# Mutating a nanobody against a small heat shock protein domain

Our target is an SHSP domain-containing protein from Pseudomonadota: MPSRDLERWMWAEACSMLDQAERLQRQFFDPPGRRGAARAWQPPVDIYATGNELVIMAALPGVTAERLEVGIDGAMLVIAGERRLPDALRGHQVQRLEIPRGRFERRLRLPPGVYQIDRLELNHGCLVLVLHRAPSLTGE

Our starting binder is this nanobody: QLQLVESGGGLVQAGGSMRLSCAASGTDNLRSMGWHRQAPGKQRELVAKILDGFPFYDDSVKGRFTISRDNTKNTVYLQMNSLKVEDTAVYYCAARPSSEFGKTYWGQGTQVTVSS

Predicted complex (target, then binder):
Amino acid sequence: MPSRDLERWMWAEACSMLDQAERLQRQFFDPPGRRGAARAWQPPVDIYATGNELVIMAALPGVTAERLEVGIDGAMLVIAGERRLPDALRGHQVQRLEIPRGRFERRLRLPPGVYQIDRLELNHGCLVLVLHRAPSLTGE
Amino acid sequence: QLQLVESGGGLVQAGGSMRLSCAASGTDNLRSMGWHRQAPGKQRELVAKILDGFPFYDDSVKGRFTISRDNTKNTVYLQMNSLKVEDTAVYYCAARPSSEFGKTYWGQGTQVTVSS
């Protein structure tokens, strides 16, 4: 793939991340005791690339495999699920709730290519995905 | 419409083995398939699932249970070895279509009873 396509993808992703950060900020102003229509919050992600490999790390503290969905839908990587408050903390007085809760969904546009997930790990409050793009059949 | 049909349950002695099957009807590609169980008086809990080809297991069954999937038949299997009385439960198949995030389809359940 030409590196120009990767740059365009990274720019588009950066713009999308700025829009999503604004939406995430708005989610923090919903009081814990108010029940509205649940909106999916967007986990923060880091993305690293080398050659035909993408490594995506998503912050999903307290999320178990039971409540996690991951898949590639066309050109989009989708990370979705539900984050619930720990049952062990039931009955404790809430002093601060800053980590978003409830349903989450993050859609990430992938650079051009066919991808498969080579590694999927859920450790230490993070989802780590390693995606492998099929080797380019053409040089530049 | 997606429908899930479980089979393979029954009675088995502790230390024995049993294989559950779940066939999904319909044309949807399935992002994940898996098994949950509900013991009497307890909440339904995850046993194992395959998420985009990657298996995950509850700690209580690691090393004893193996989940596998035949994508050509849209069928998931749960091989249960070294069964314990604590494994007695209704086992439910679960599936999530690739076209819908957040929606889980459930089977009717199959009883597994492990006797001492």

Residues are numbered sequentially along each chain, not by an antibody scheme. Every complex here is a computed model, and every binding outcome is a prediction drawn from such models rather than a measurement.

The site lies mostly on the target's strands. They present hydrophobic Leu68, Val70, Ile117 and Leu120, along with Val78, Ala80 and acidic Glu69, while a loop adds Ala65 and Glu66. The nanobody's CDR2 lies across the first group and reaches Ala65. Its CDR1 and CDR3 meet Glu69, CDR3 also covers Val78 and Ala80, and its framework touches Glu66.

Each step mutates the best design so far, which we call the template.

## Step 1: D28S

We begin in CDR1, where the binder's Asp28, which has no lasting contact with the target, becomes serine. The resulting nanobody is predicted to bind about as tightly as the template.

Ser28 makes no steady contact either, so the lost charge probably matters little to the interface. We keep Asp28.

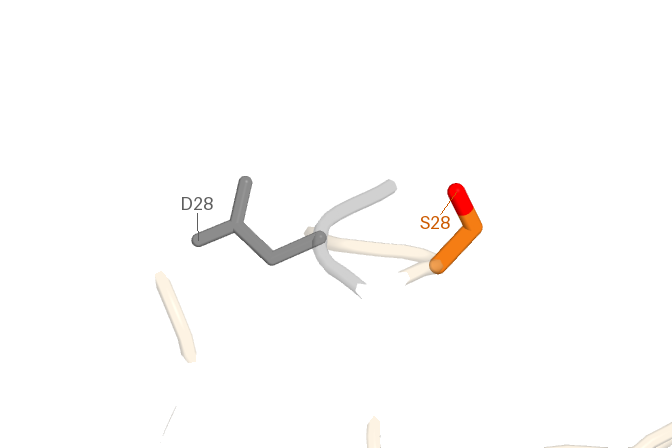
D28S, with the old binder laid onto the new pose, the old side chain gray and the new one orange; target residues, blue in close-ups, are too distant to be drawn here. The close-ups each come from a single predicted structure, whose polar contacts are dashed; a bond that most other predictions lack is treated as absent in the text.

## Step 2: F54I

In CDR2, Phe54 lies along the target's Ile117, Asp118, Arg119 and Leu120, and it now becomes isoleucine. In summary, the prediction for F54I is a setback.

The variant has no reliably modeled pose, so we cannot read its contacts. A branched side chain may cover this stretch of strand less well than a flat ring.

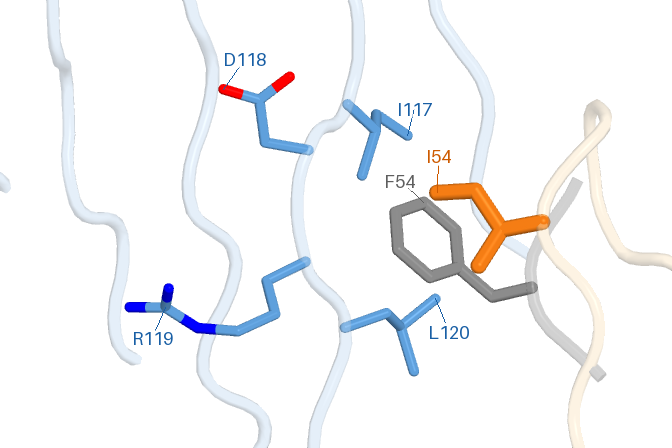
F54I beside the target's Ile117, Asp118, Arg119 and Leu120.

## Step 3: L51F

Leu51, also in CDR2, nestles among the target's Leu68, Val70 and Leu120. Here it becomes phenylalanine. Under L51F, the interface is expected to become far weaker.

No dependable placement emerges. Both side chains are hydrophobic, so the likely trouble is shape, with the ring too bulky for the space that leucine fills.

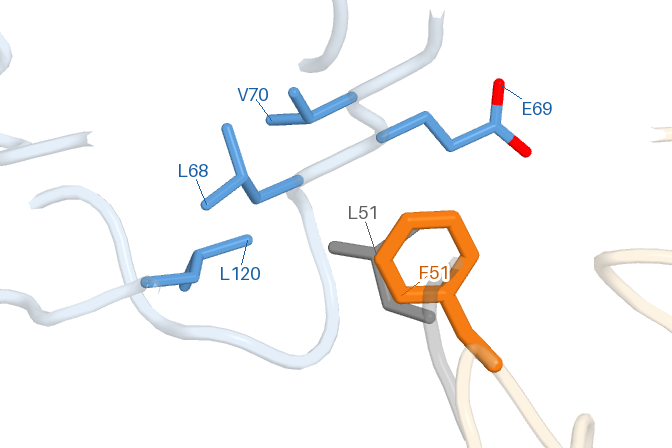
L51F with the target's Leu68, Glu69, Val70 and Leu120.

## Step 4: R31Y/L51Y/F56E

The binder's Arg31, salt-bridged to target Glu69, becomes tyrosine, as does Leu51 in its hydrophobic patch. The binder's Phe56, resting on target Ala65 and Leu120, becomes glutamate. Note that this combination is expected to weaken the complex greatly.

The pose is uncertain, and we cannot single out a mutation. Removing a charge pair, crowding the patch and putting an acid against nonpolar residues could all contribute.

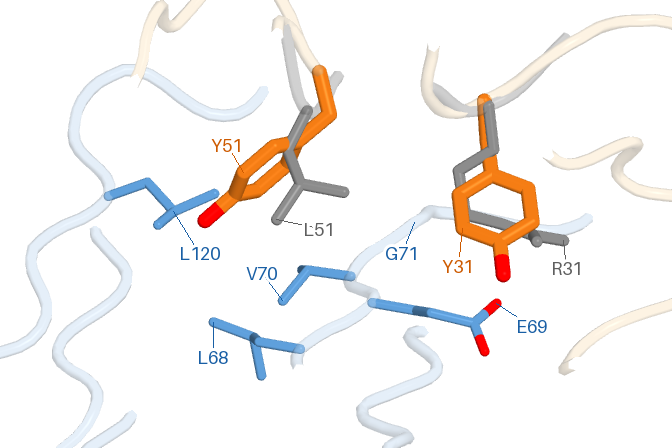
L51Y and R31Y, laid onto the earlier design's pose, near target Leu68, Glu69, Val70, Gly71 and Leu120.

## Step 5: L51V

Now the binder's Leu51 becomes valine, a carbon smaller, where it meets target Leu68, Val70 and Leu120. Judged against the template, L51V confers diminished predicted binding.

We have no trustworthy structure to inspect, but valine plausibly falls short of the surface that leucine reaches. Together with phenylalanine, this suggests a narrow size preference.

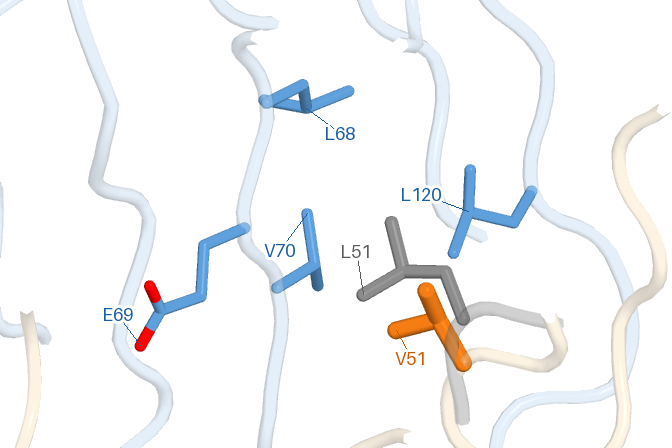
L51V facing the target's Leu68, Glu69, Val70 and Leu120.

## Step 6: F54L

Leucine takes the place of the binder's Phe54, over the target strand from Ile117 to Leu120. The resulting nanobody is modeled as a looser binder than the template.

Its position on the target is unresolved. With both leucine and isoleucine falling behind, hydrophobicity alone seems insufficient here, and the breadth of the ring may matter.

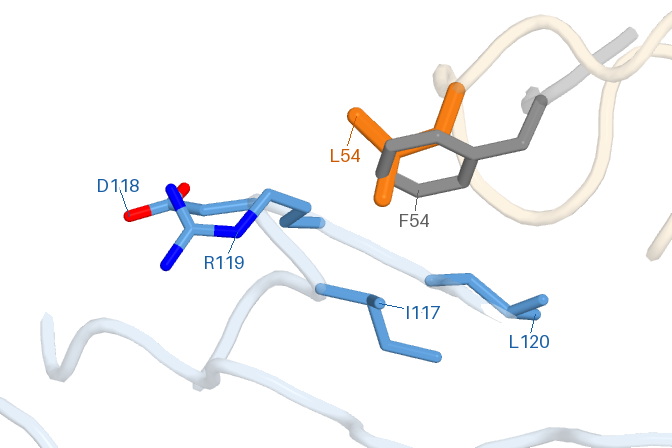
F54L along the target strand from Ile117 to Leu120.

## Step 7: L51G/R96N/G102D

The binder's Leu51 becomes glycine, giving up the side chain that touches target Leu68, Val70 and Leu120. In CDR3, Arg96, which leans on target Glu69, becomes asparagine, and Gly102, whose backbone hydrogen-bonds to that glutamate, becomes aspartate. The computed result, in short, is a large setback.

No convincing pose is found. An emptied hydrophobic patch and a new negative charge near target Glu69 are both plausible causes, which this step cannot separate.

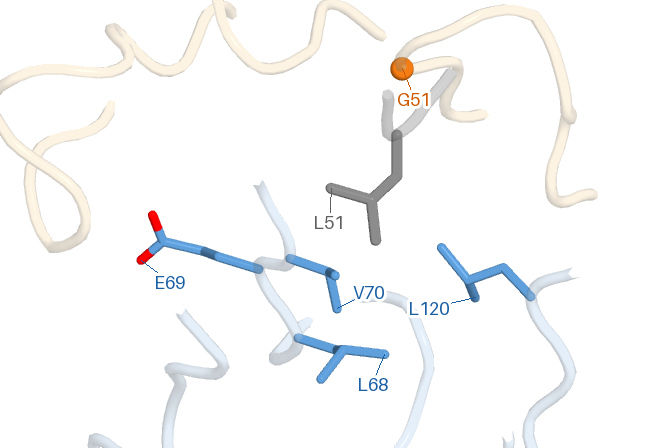
L51G, laid onto the earlier design's pose, with target Leu68, Glu69, Val70 and Leu120.

## Step 8: F56L

Phe56 in CDR2, which touches the target's Ala65 and Leu120, becomes leucine. Under F56L, the predicted interface is neither clearly stronger nor weaker.

Leu56 holds on to target Leu120 but not Ala65. Elsewhere, the binder's Leu46 picks up Ala65, its Arg31 and Asp52 reach target Gly71, and its Leu51 slips off Leu120. These shifts may roughly cancel. The template keeps Phe56.

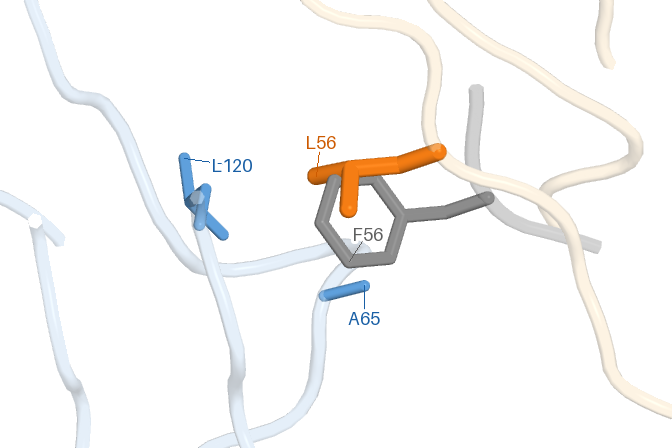
F56L with the target's Ala65 and Leu120.

## Step 9: F101I

Over in CDR3, Phe101 spans the target's Glu69, Val78 and Ala80, and it becomes isoleucine. This mutation is expected to weaken the complex.

The model cannot place the variant with confidence, though a reasonable guess is that isoleucine lacks the ring's reach. Our template is still the starting nanobody.

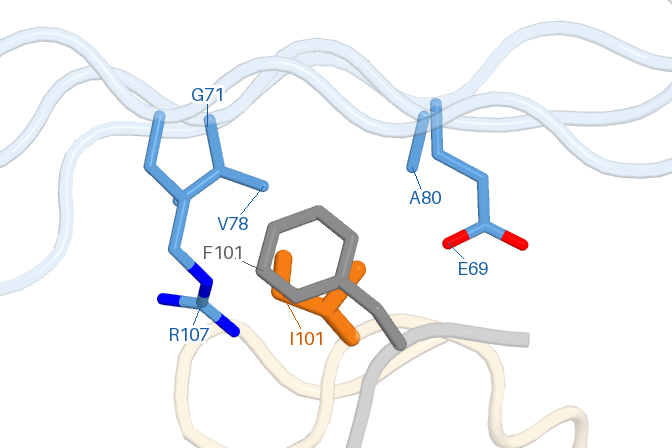
F101I among the target's Glu69, Gly71, Val78, Ala80 and Arg107.

## Step 10: L30F/D52L/P97E

Asp52 in CDR2, which sits against target Ile117, becomes leucine. The binder's Leu30 becomes phenylalanine and its Pro97 becomes glutamate; neither old residue has a steady contact with the target. Judged against the template, the combination confers greatly improved predicted binding.

Leu52 touches the target's Val70, Ile117 and Leu120, while Phe30 and Glu97 find no lasting partner. The binder also gains contacts from Arg31 to target Gly71, from Leu46 to target Ala65 and from Phe56 to target Glu121.

An aspartate is costly to strip of water beside a hydrophobic surface, whereas leucine suits such a surface well. That makes D52L the most natural explanation, but it is not tested alone, and the other mutations could shape the loops. All three enter the template.

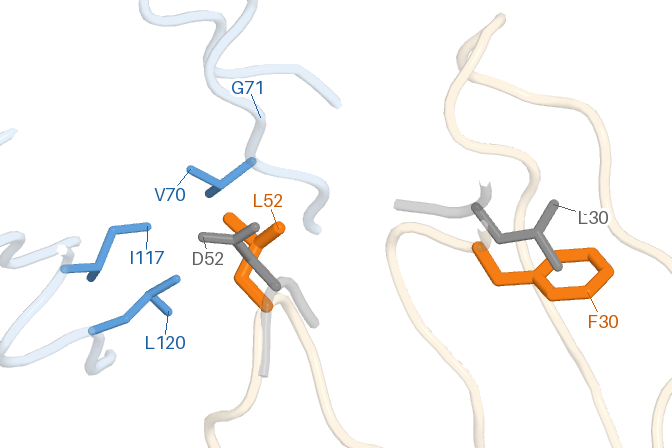
D52L and L30F, with the target's Val70, Gly71, Ile117 and Leu120.

## Step 11: R96K

In this template, the binder's Arg96 lies against target Glu69 and forms a salt bridge with it. We are evaluating a change to lysine, and the resulting nanobody is predicted to bind more tightly.

Lys96 keeps both interactions. Around it, the binder's Arg31 trades its contact with target Gly71 for a salt bridge to Glu69, while the binder's Lys49 loses a salt bridge to that glutamate and its Leu51 stops touching it. Perhaps a smaller side chain lets the neighbors settle more comfortably, though the contacts give no clear answer. Lys96 is carried forward.

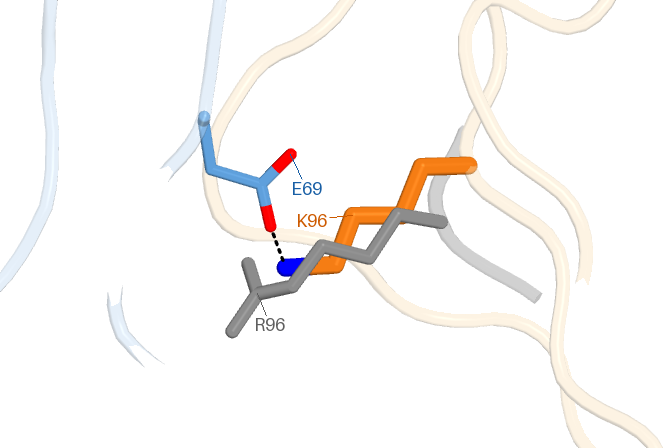
R96K next to the target's Glu69.

## Step 12: L51V

With Leu52 now beside it, the binder's Leu51 still touches target Leu68, Val70 and Leu120, and it becomes valine. Summing up the prediction, L51V is a setback.

This time we can see the contacts. Val51 keeps target Val70 and Leu120 but loses Leu68, supporting the idea that it is too short. The binder's Leu52 also gains target Gly71, and its Phe101 loses target Ala80. Leu51 stays.

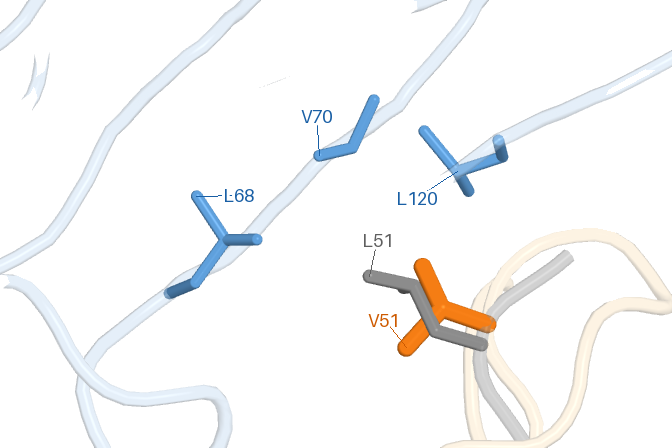
L51V with the target's Leu68, Val70 and Leu120.

## Step 13: K49I/F54W/F101I

The binder's Lys49, which touches target Ala65 and hydrogen-bonds to the backbone of Ala65 and Leu68, becomes isoleucine. Its Phe54, along target Ile117 to Leu120, becomes tryptophan. Its Phe101, on target Glu69, Val70, Val78 and Ala80, becomes isoleucine. Under these mutations, the modeled interface becomes far weaker.

There is no reliable pose. Isoleucine cannot make lysine's side-chain hydrogen bonds, tryptophan may be too large, and F101I was already unfavorable in the starting design. We cannot apportion the loss among them.

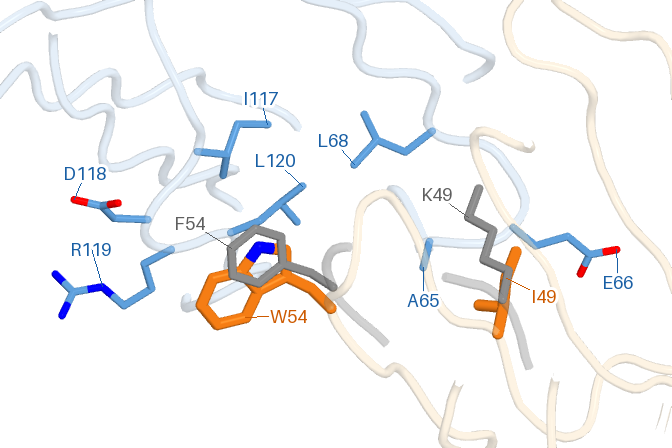
F54W and K49I, with target Ala65, Glu66, Leu68 and Ile117 through Leu120.

## Step 14: K96S

The binder's Lys96, touching and salt-bridged to target Glu69, becomes serine. Note that K96S is expected to leave the strength of the complex about unchanged.

Ser96 has no persistent contact with the target, so the salt bridge apparently brings little net benefit. A charge pair often barely repays the cost of displacing water. The template retains Lys96.

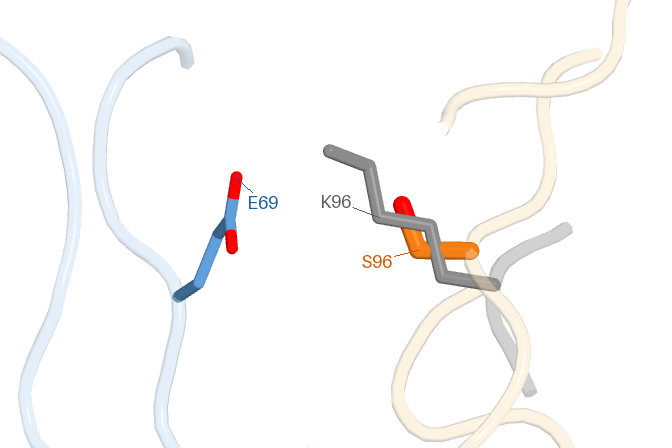
K96S and the target's Glu69.

## Step 15: K96Q

The same Lys96, paired with target Glu69, now becomes glutamine, which is polar but neutral. Compared with the template, K96Q confers improved binding in the prediction.

Gln96 rests against Glu69 without a salt bridge, and the binder's Arg31 now also packs against that glutamate. The binder's Phe56 lets go of target Glu121, and its Phe101 of target Val70.

Glutamine may keep a contact that serine cannot reach while avoiding an extra positive charge near the binder's Arg31 and Lys49. That is an inference, and charge alone would not explain why lysine beats arginine. Gln96 joins the template.

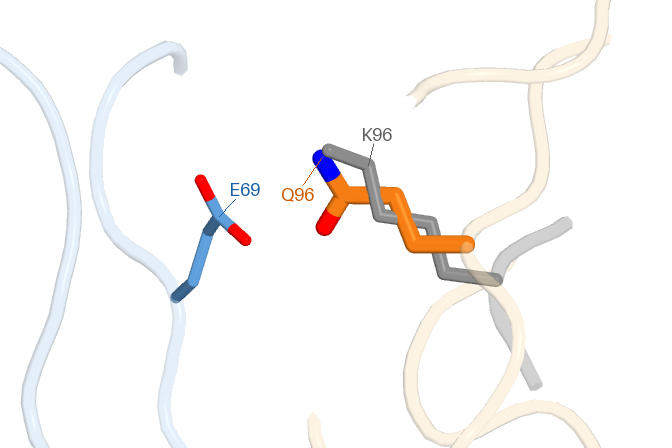
K96Q beside the target's Glu69.

## Step 16: S99H

Ser99 in CDR3, which has no regular partner on the target, becomes histidine. The resulting nanobody is computed to be about as tight a binder as the template.

His99 does form a hydrogen bond to target Asp73, but it may simply replace bonds to water. We keep Ser99.

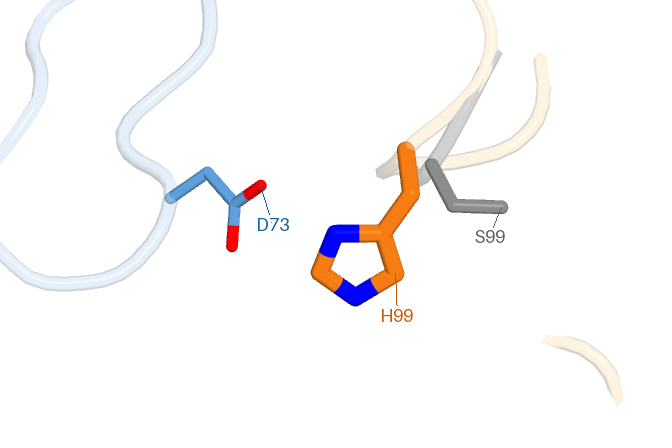
S99H with the target's Asp73.

## Step 17: F54N

The binder's Phe54, covering target Ile117, Asp118, Arg119 and Leu120, becomes the small, polar asparagine. The predicted verdict on F54N is a setback.

Asn54 touches target Leu120 and hydrogen-bonds to its backbone, but leaves the rest of that stretch uncovered. As with isoleucine and leucine, losing the broad ring is the likely cost. Phe54 remains.

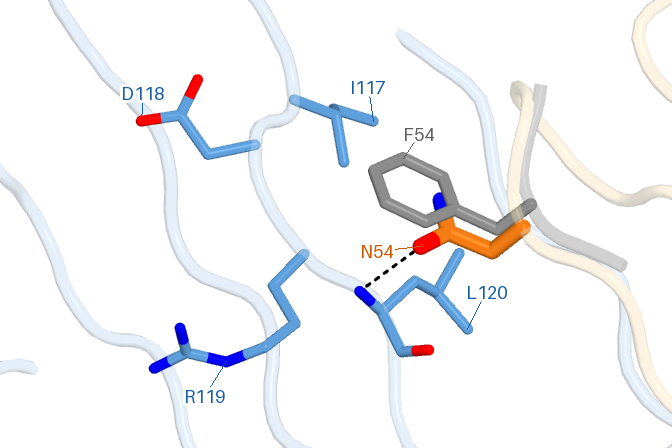
F54N beside target Ile117, Asp118, Arg119 and Leu120.

## Step 18: F101I

In the current template, the binder's Phe101 contacts target Glu69, Gly71, Val78 and Ala80, and it becomes isoleucine. F101I is expected to weaken the complex with the target.

Ile101 touches only target Val78. This fits our guess from step 9 that the ring spans a surface the shorter, branched side chain cannot. The mutation is dropped.

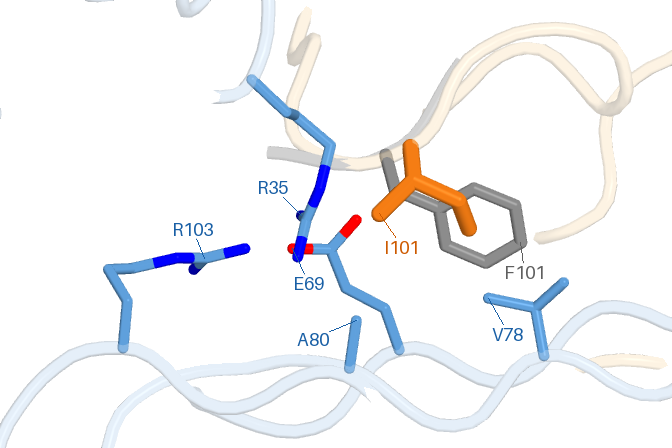
F101I, with the old binder laid onto the new pose, near target Arg35, Glu69, Val78, Ala80 and Arg103.

## L30F/D52L/R96Q/P97E: what the target wants

The best design overall is the template from step 15: QLQLVESGGGLVQAGGSMRLSCAASGTDNFRSMGWHRQAPGKQRELVAKILLGFPFYDDSVKGRFTISRDNTKNTVYLQMNSLKVEDTAVYYCAAQESSEFGKTYWGQGTQVTVSS

It carries L30F/D52L/R96Q/P97E, has a confidently modeled interface, and is predicted to bind far better than the starting nanobody.

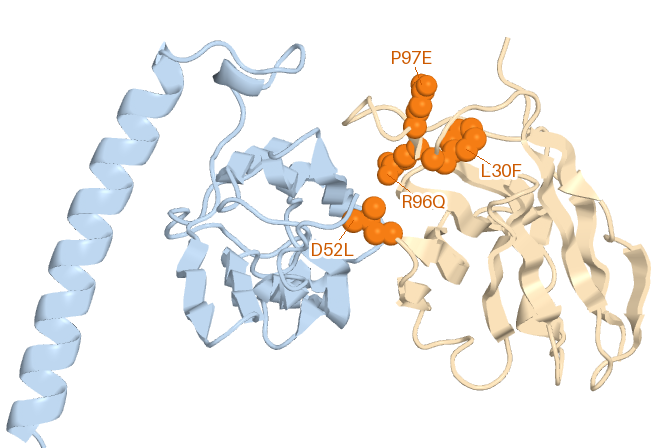
The whole final complex, with the target pale blue, the binder pale orange and the side chains that differ from the start as orange spheres.

The predictions favor a closely fitted hydrophobic CDR2 over the target's Leu68, Val70, Ile117 and Leu120. On the binder, that means leucine at 51, phenylalanine at 54 and probably leucine at 52, though that one arrives with other mutations. Position 56 accepts phenylalanine or leucine. In CDR3, phenylalanine at 101 is favored for reaching from target Glu69 to Val78 and Ala80.

Around this core, the binder's Lys49 hydrogen-bonds to the target backbone, while its Arg31 and the backbone of its Gly102 engage target Glu69. None is mutated alone, so their individual worth is uncertain. At binder position 96, neutral glutamine is preferred to lysine or arginine, even beside an acid.

The predictions argue against enlarging or shrinking the binder's Leu51, and against trading its rings at 54 and 101 for smaller side chains. They offer little reward for an extra salt bridge or hydrogen bond, and favor side chains shaped to cover the target's hydrophobic strands.